User: A tryptophan sits among proline-rich loops at a site on bacterial phosphatidylethanolamine-binding protein. How does this 90-residue minibinder meet it?

Target: MQLKSHRFDHNSEIPRRYSQEGENLSPALEWTGVPAGTQELALIVDDPDAPGAEPWVHWVLYSLSPSNHSLPEGVPHRDHLADPKGARQGINSGNQIGYAGPMPPVGHGSHRYFFKLYALDTKLNLKPGMSKTALLKAMKGHVLADAELMGRYRRG

Starting binder: MSLEEKVEVAKEKLREAVKLNLPELFEGAEYSAELGEGESPGSRRAVLRIKSPKENSDDEIPIEIPDEEEAVKALEKGVYQYIYKRNGFQ

Here is the predicted structure of the unmutated complex.
Amino acid sequence: MQLKSHRFDHNSEIPRRYSQEGENLSPALEWTGVPAGTQELALIVDDPDAPGAEPWVHWVLYSLSPSNHSLPEGVPHRDHLADPKGARQGINSGNQIGYAGPMPPVGHGSHRYFFKLYALDTKLNLKPGMSKTALLKAMKGHVLADAELMGRYRRG
Amino acid sequence: MSLEEKVEVAKEKLREAVKLNLPELFEGAEYSAELGEGESPGSRRAVLRIKSPKENSDDEIPIEIPDEEEAVKALEKGVYQYIYKRNGFQ
């Protein structure tokens, strides 16, 4: 399974458009190689370089159909999505639904933002608004494959 | 560079980070730094302080330095943990 964006390469800078300094839009994503037997896809985006005790969670998305192979740019901040139909979003570390772009402290250097896609062998049937921790707990023992895309962002 | 000099550099980094990330605290703020003994034998502890008259605040930033080889990393981490906690950066 592979995860990509047409807007930045793995280990490259995330464009300002997708940061809180710009338009704060989620980047368009695409993936290939979804395993046979996949019933649901989930996406978690976090920054482990945040100076807090835990990674800062930027995006929690789940209840994606295994027939989906992409996400559009600028996914709205809604708990239920019309596109992709039936997808649900959880809360980020700012206690908001959906994507929050990078905004590391000015002068702290480059932070790494990990987009992680998970293929699951079951439907989790999670309600909207779940945290990363709740999603990881529900996914335990159900992960068939995962894929990672990492982008960097700095201020100053 | 001595550990005392590294702590003074960290104080100046705190001042610059506040200027860039917390402008409401920056104007008229006073900074100090002290270096003492840490909690464990052989460890040291720095206390950075920012007093902001505009925000009517007086914040102490204790930073444990487990050994002098890691001092710069520990000091920088403490500075940015304060910035993060104060403003919730991502």
């Amino acid at each position: 399974m592979q995860l990509k964006s047409h807007r930045f390469d793995h280990n490259s800078e995330i464009p300002r458009r997708y940061s809180q300094e710009g338009e704060n839009l989620s980047p368009a994503l695409e993936w290939t190689g979804v395993p046979a037997g996949t019933q649901e896809l989930a996406l978690i985006v976090d920054d482990p370089d945040a100076p807090g005790a835990e990674p800062w969670v930027h995006w929690v998305l789940y209840s994606l159909s295994p027939s989906n192979h992409s996400l559009p740019e600028g996914v709205p901040h809604r708990d239920h999505l019309a596109d992709p139909k039936g997808a649900r979003q959880g809360i980020n570390s700012g206690n908001q639904i959906g994507y929050a772009g990078p905004m590391p402290p000015v002068g702290h250097g480059s932070h790494r933002y990990f987009f992680k896609l998970y293929a699951l062998d079951t439907k989790l049937n999670l309600k909207p608004g779940m945290s990363k921790t709740a999603l990881l707990k529900a996914m335990k023992g159900h992960v068939l494959a995962d894929a990672e895309l990492m982008g960097r962002y700095r201020r100053g | 560079m001595s550990l005392e000099e590294k702590v003074e550099v960290a104080k100046e980094k705190l001042r610059e980070a506040v200027k860039l990330n917390l402008p409401e605290l920056f104007e008229g703020a006073e900074y100090s730094a002290e270096l003492g003994e840490g909690e464990s034998p052989g460890s040291r502890r720095a206390v950075l302080r920012i007093k902001s008259p505009k925000e009517n605040s007086d914040d102490e930033i204790p930073i444990e330095i487990p050994d002098e080889e890691e001092a710069v990393k520990a000091l920088e981490k403490g500075v940015y943990q304060y910035i993060y906690k104060r403003n919730g950066f991502q």

Expert: Every structure here, and every gain or loss in binding, is a computational estimate rather than a measurement. On the binder's first helix, L20 and N21 meet target V106. On its second, Y80, Q81 and Y84 touch target P51, and Y84 also reaches that tryptophan, W56. The binder's tail, F89 and Q90, lies along target M103.

User: Does G88N with F89E strengthen binding to the target?

Expert: Yes, predicted binding strengthens greatly. Binder G88, ending the second helix, had no steady contact; asparagine rests on target W56 and hydrogen-bonds to Q20 and the M103 backbone. Binder residue 89 leaves target M103 and P105 for W56. The pose shifts: binder Q81 loses its hydrogen bond, while N21 and Y84 gain bonds to target R155 and D47, respectively. Both mutations carry forward and share the credit.

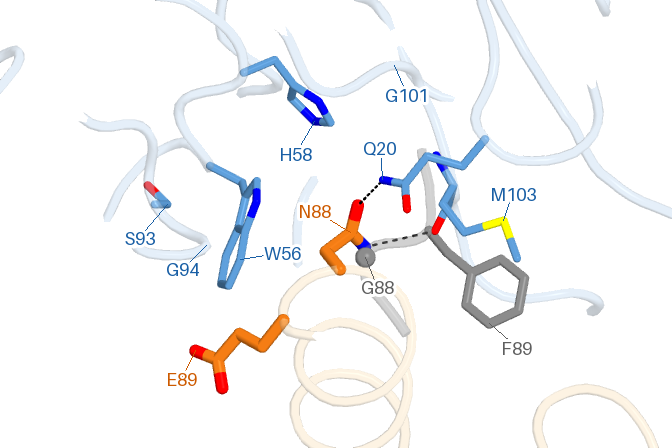
G88N and F89E near target Q20, W56 and M103, with old side chains gray, new ones orange and target residues blue. Here and below, any dashes link polar atoms that lie close in one sampled model; the text goes by what most predictions agree on, which may be fewer bonds.

User: Does the Q81K variant still hold onto the target as well as before?

Expert: Yes, and it is predicted to hold even better. The glutamine touched only target P51, whereas lysine lies against G52 too, perhaps because its longer chain follows that loop further. Q81K is kept.

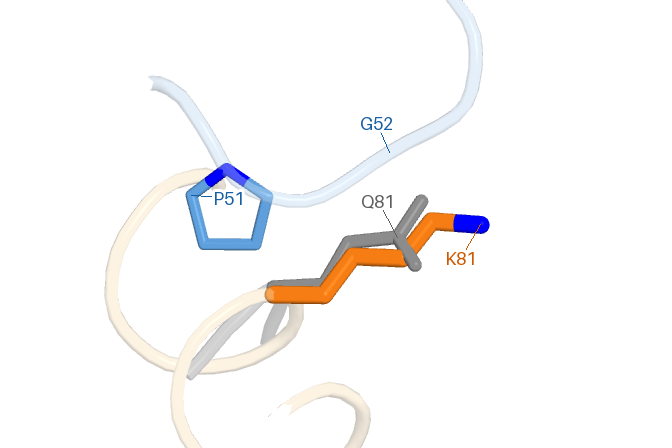
Q81K beside target P51 and G52.

User: Is Y80L with N88K likely to hurt the interaction?

Expert: Yes, it is expected to hurt badly, and no reliable pose emerges. Binder Y80 lay against target P105, G107 and H108 and hydrogen-bonded to the G107 backbone, which leucine's side chain cannot do. Lysine also replaces the amide that bridged target Q20 and M103. Either loss could matter, and neither mutation is kept.

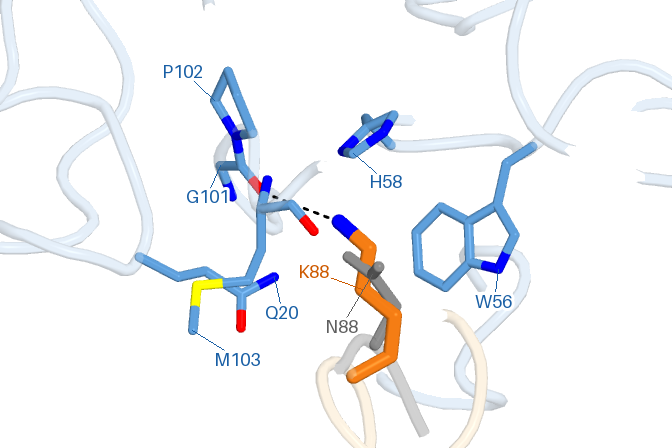
N88K near target Q20, W56 and M103.

User: With Y80L and N87W, is binding tightened or loosened?

Expert: Greatly loosened, by the look of the prediction. The binder again loses its Y80 ring, while N87, which rested on target M103, becomes far bulkier. Crowding is plausible, but there is no dependable pose to show it. Both are dropped.

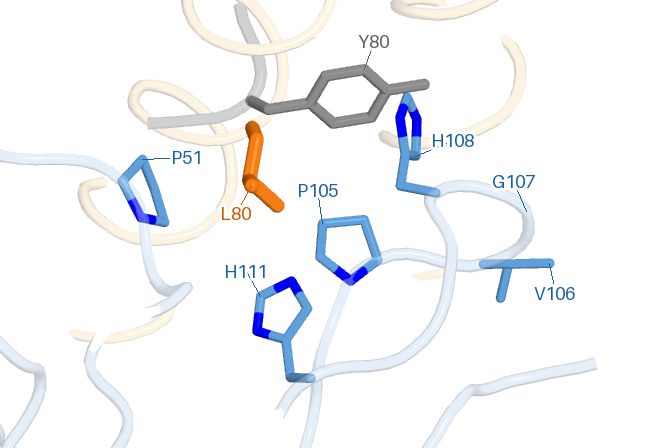
Y80L near target P105, G107 and H108.

User: Would you expect P66E with Q90A to help this binder engage the target?

Expert: Yes, it is predicted to help. Binder loop position 66 has no steady target contact either way. Binder Q90 by now only grazes target Q96, and the smaller alanine settles against it. That may explain the gain, though the mutations are not tested separately. This becomes the best design so far.

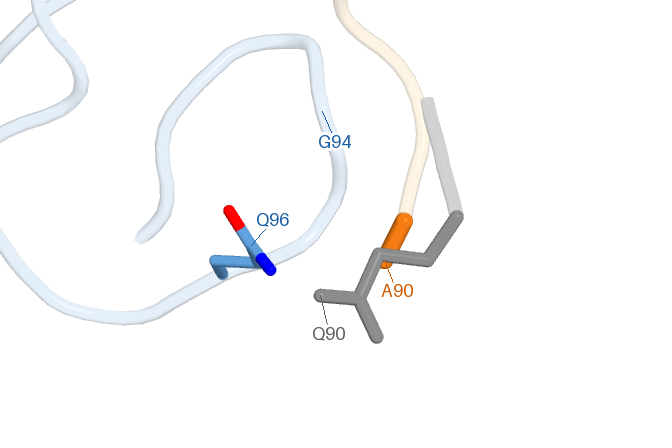
Q90A beside target G94 and Q96.

User: Does the variant with N21F and N87M retain less affinity than the best design so far?

Expert: Yes, far less in the prediction, with no trustworthy pose. Binder N21 hydrogen-bonded to target R155 and the V106 backbone, and binder N87 to the target's M103 backbone. These hydrophobic replacements cannot reproduce those bonds, a likely reason for the loss. Both asparagines stay.

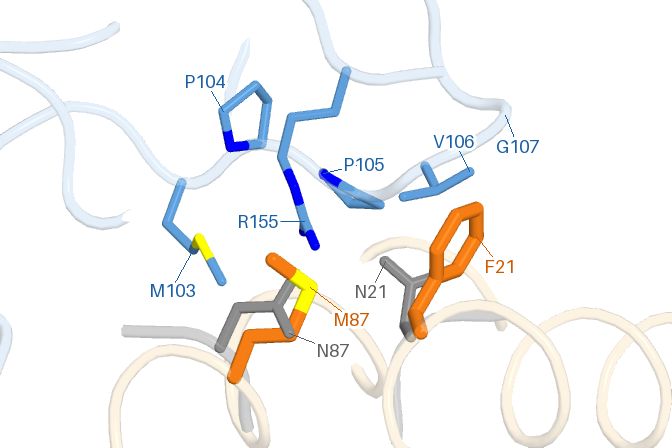
N21F and N87M overlaid on the earlier pose, near target M103, V106 and R155.

User: Does N21Y with Y80D strengthen binding?

Expert: No, computed binding gets much weaker, and the binder's placement is uncertain. Both original residues gripped the target loop around P105. A bulky ring may not fit where the amide sat, and aspartate probably cannot cover the loop as tyrosine did. The pair is discarded.

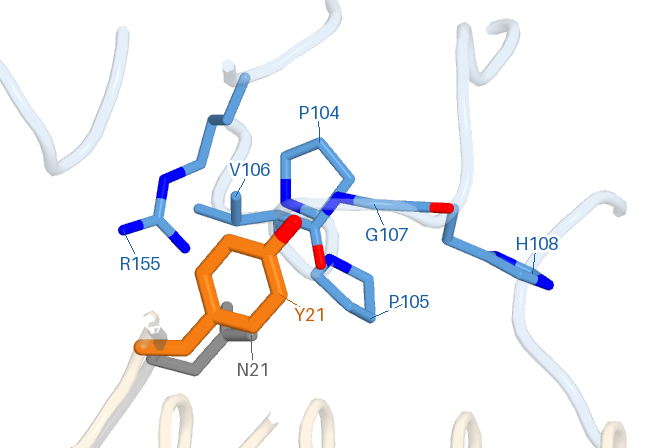
N21Y overlaid on the earlier pose, near target P105, V106 and R155.

User: Does the E89Y variant hold on as well as before?

Expert: No, it is predicted to hold on far less well. This tail residue moves from target W56 to M103, and the pose shifts. Despite some new contacts, binder N21 and Y84 lose their hydrogen bonds to target R155 and D47. The ring may favor a position that pulls these anchors away, so E89 stays.

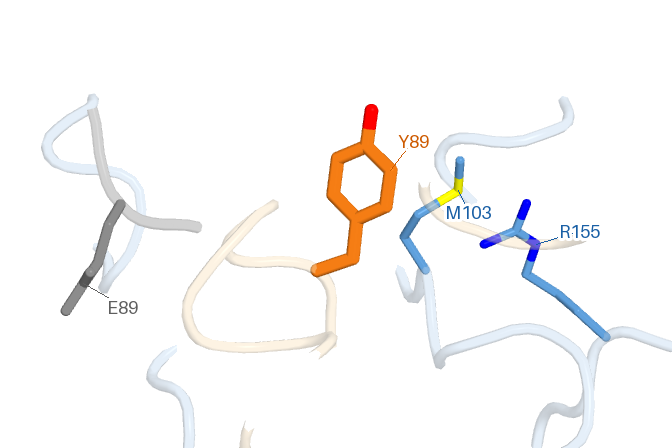
E89Y near target M103 and R155.

User: Could you tell me whether I83E with K85G is likely to hurt?

Expert: Yes, the modelled interaction suffers severely, leaving no convincing pose. On the binder's second helix, I83 leaned on target P105 and K85 on target W56. Glutamate brings charge to a nonpolar contact, while glycine removes a side chain and may loosen the helix. Neither is adopted.

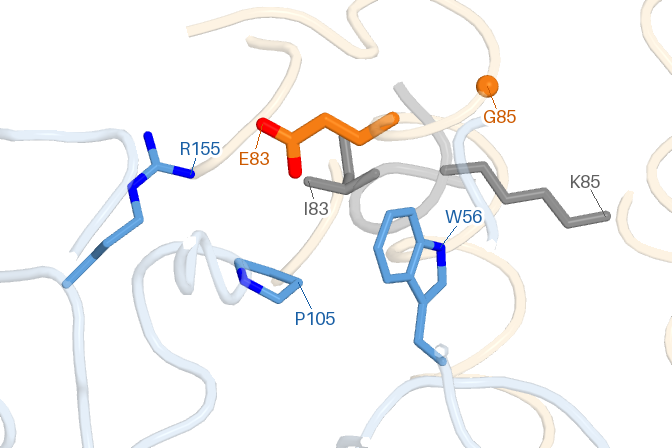
I83E and K85G near target W56 and P105.

User: With Y84F and E89Q, is binding tightened or loosened?

Expert: Loosened a great deal, according to the prediction. Binder Y84 nestled among target residues including W56, P104 and H111, hydrogen-bonding to D47 and H58. Phenylalanine lacks the hydroxyl and touches target P51, G52 and W56 in a shifted pose. The hydroxyl looks important, but binder residue 89 also moves to target M103, so the blame cannot be assigned. Both are rejected.

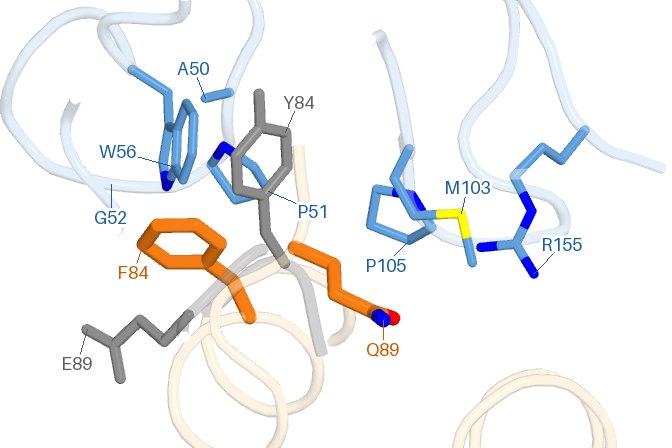
Y84F and E89Q near target P51, W56 and M103.

User: Would you expect L20Q with N21R to help engagement?

Expert: No, it is expected to hinder engagement strongly, and the pose is unresolved. Binder L20 gave target V106 a hydrophobic partner, a role less suited to glutamine. Arginine might repel target R155, which binder N21 had bonded to. The first helix stays unchanged.

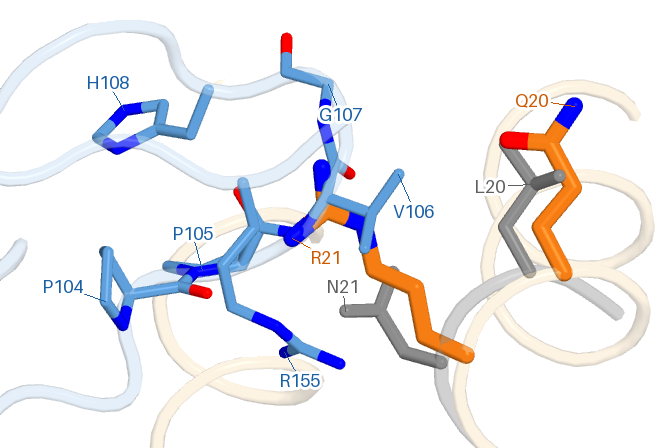
L20Q and N21R overlaid on the earlier pose, near target V106 and R155.

User: Does the N88W variant retain less affinity than the best design so far?

Expert: Yes, predicted affinity falls sharply, with no credible pose. This single mutation isolates binder N88, which is retained. Its compact amide seems suited to fitting against target W56 while bonding to both Q20 and the M103 backbone, something a large indole probably cannot manage.

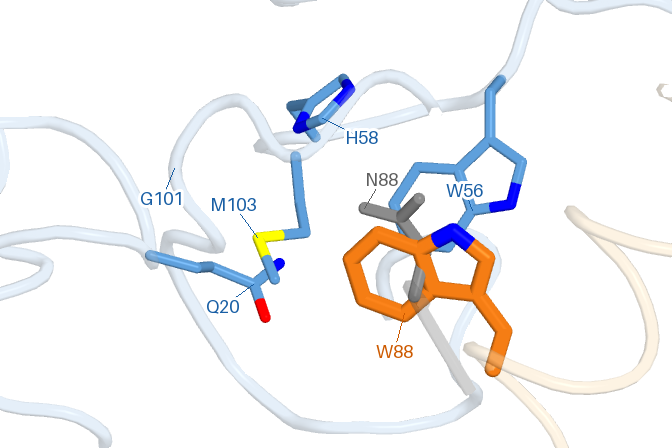
N88W near target Q20, W56 and M103.

User: Does N88K with E89M strengthen binding?

Expert: No, modelled binding gets much weaker. Lysine loses the asparagine's hydrogen bonds and merely brushes target W56, while methionine moves from W56 to target M103. The binder shifts and gives up its bonds to target D47 and R155, as with E89Y. Neither mutation carries forward.

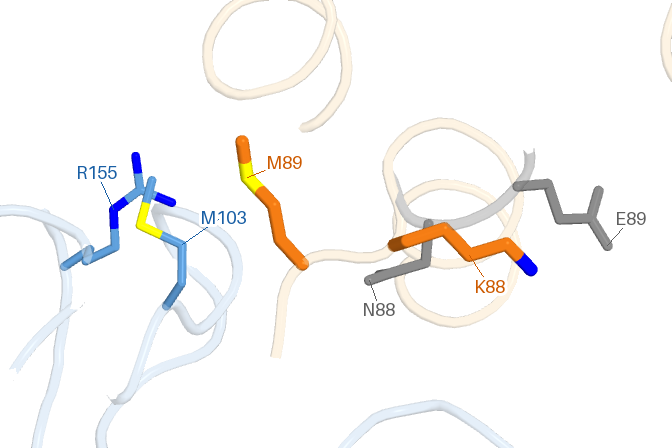
N88K and E89M with target M103 and R155.

User: Does the variant with I83M and A90Y still hold on as well?

Expert: No, it is computed to hold on much less well, and cannot be placed reliably. Flexible methionine may fit target P105 less snugly than branched isoleucine, or tyrosine may be too large where alanine met target Q96. Both are set aside.

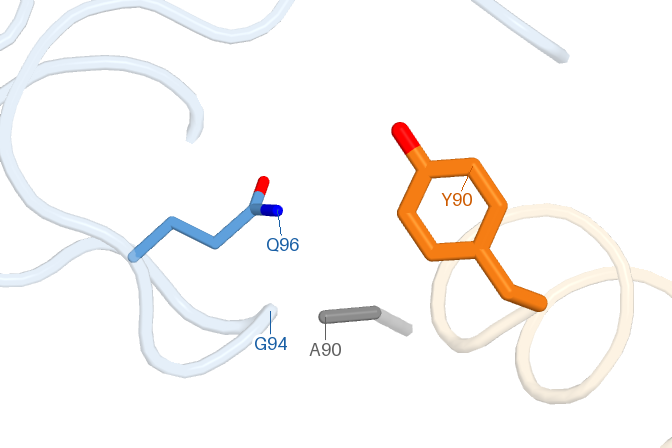
A90Y overlaid on the earlier pose, beside target G94 and Q96.

User: Is N87Y with N88P likely to hurt the interaction?

Expert: Yes, the predicted harm is large. Both binder asparagines hydrogen-bonded to the target's M103 backbone. In the shifted pose, tyrosine finds no steady partner, and proline makes a backbone hydrogen bond to target W56 instead. Proline may also distort the helix end. The asparagines remain.

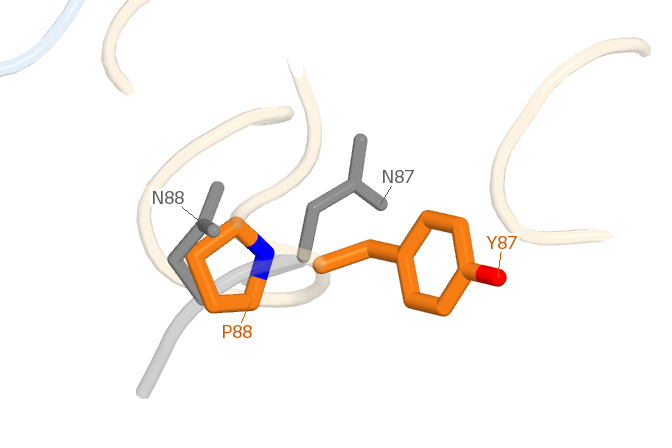
N87Y and N88P, with no target residue close enough to draw.

User: With K77V and I83L, is binding tightened or loosened?

Expert: Loosened, the prediction suggests. On the binder's second helix, residue 77 still only skims target P51 and G52, and residue 83 still meets target P105. Elsewhere, binder N21 and N87 lose hydrogen bonds to target R155 and M103. The mutated residues' own contacts do not explain why. Neither is kept.

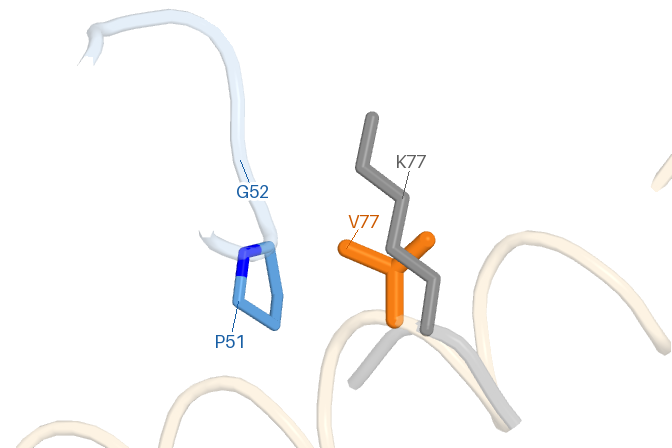
K77V beside target P51 and G52.

User: Would you expect E89R to help the binder engage?

Expert: No, it is predicted to hinder engagement, so E89 stays. Arginine rests on target W56 just as glutamate did. The reversed charge might matter, but the contacts reveal no cause.

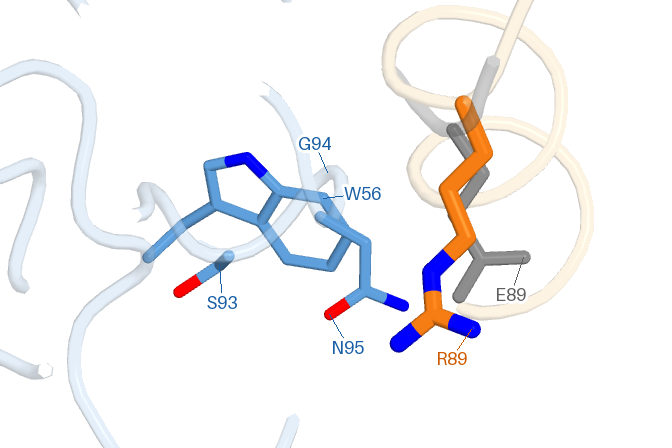
E89R near target W56, S93, G94 and N95.

User: Which design comes out best overall?

Expert: The one carrying P66E, Q81K, G88N, F89E and Q90A. It has a confidently modelled interface and is predicted to bind far better than the start.

Final binder: MSLEEKVEVAKEKLREAVKLNLPELFEGAEYSAELGEGESPGSRRAVLRIKSPKENSDDEIPIEIEDEEEAVKALEKGVYKYIYKRNNEA

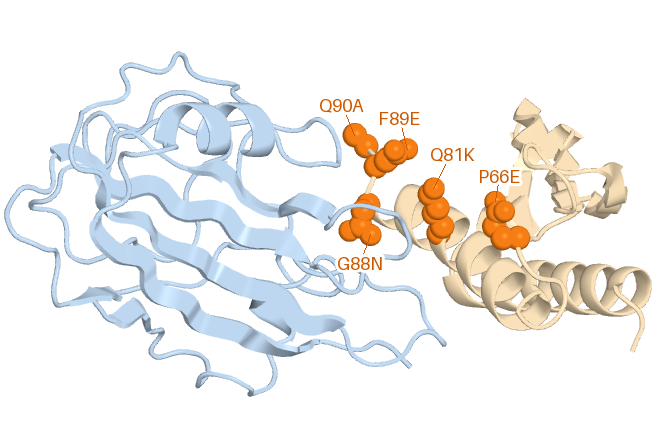
The final complex, with the target pale blue, the binder pale orange and mutated side chains as orange spheres.

User: What does this target want from a binder?

Expert: The predictions favor tyrosines and compact amides that combine packing with hydrogen bonds. Binder Y84 reaches target D47 and H58, and binder Y80 covers the target loop around G107. The binder's N21, N87 and N88 bond to the target backbone, with N21 also reaching target R155 and N88 target Q20.

Around these, they favor aliphatic binder residues at 20 and 83 against target V106 and P105, lysine at 81 along target P51 and G52, lysine at 85 and glutamate at 89 against target W56, and a small residue at 90. Only binder positions 81, 88 and 89 are tested alone, so the rest is less certain. The predictions argue against swapping the asparagines for bulkier residues, stripping the tyrosines of ring or hydroxyl, putting glycine or proline in the contacting helix, or drawing binder residue 89 toward target M103.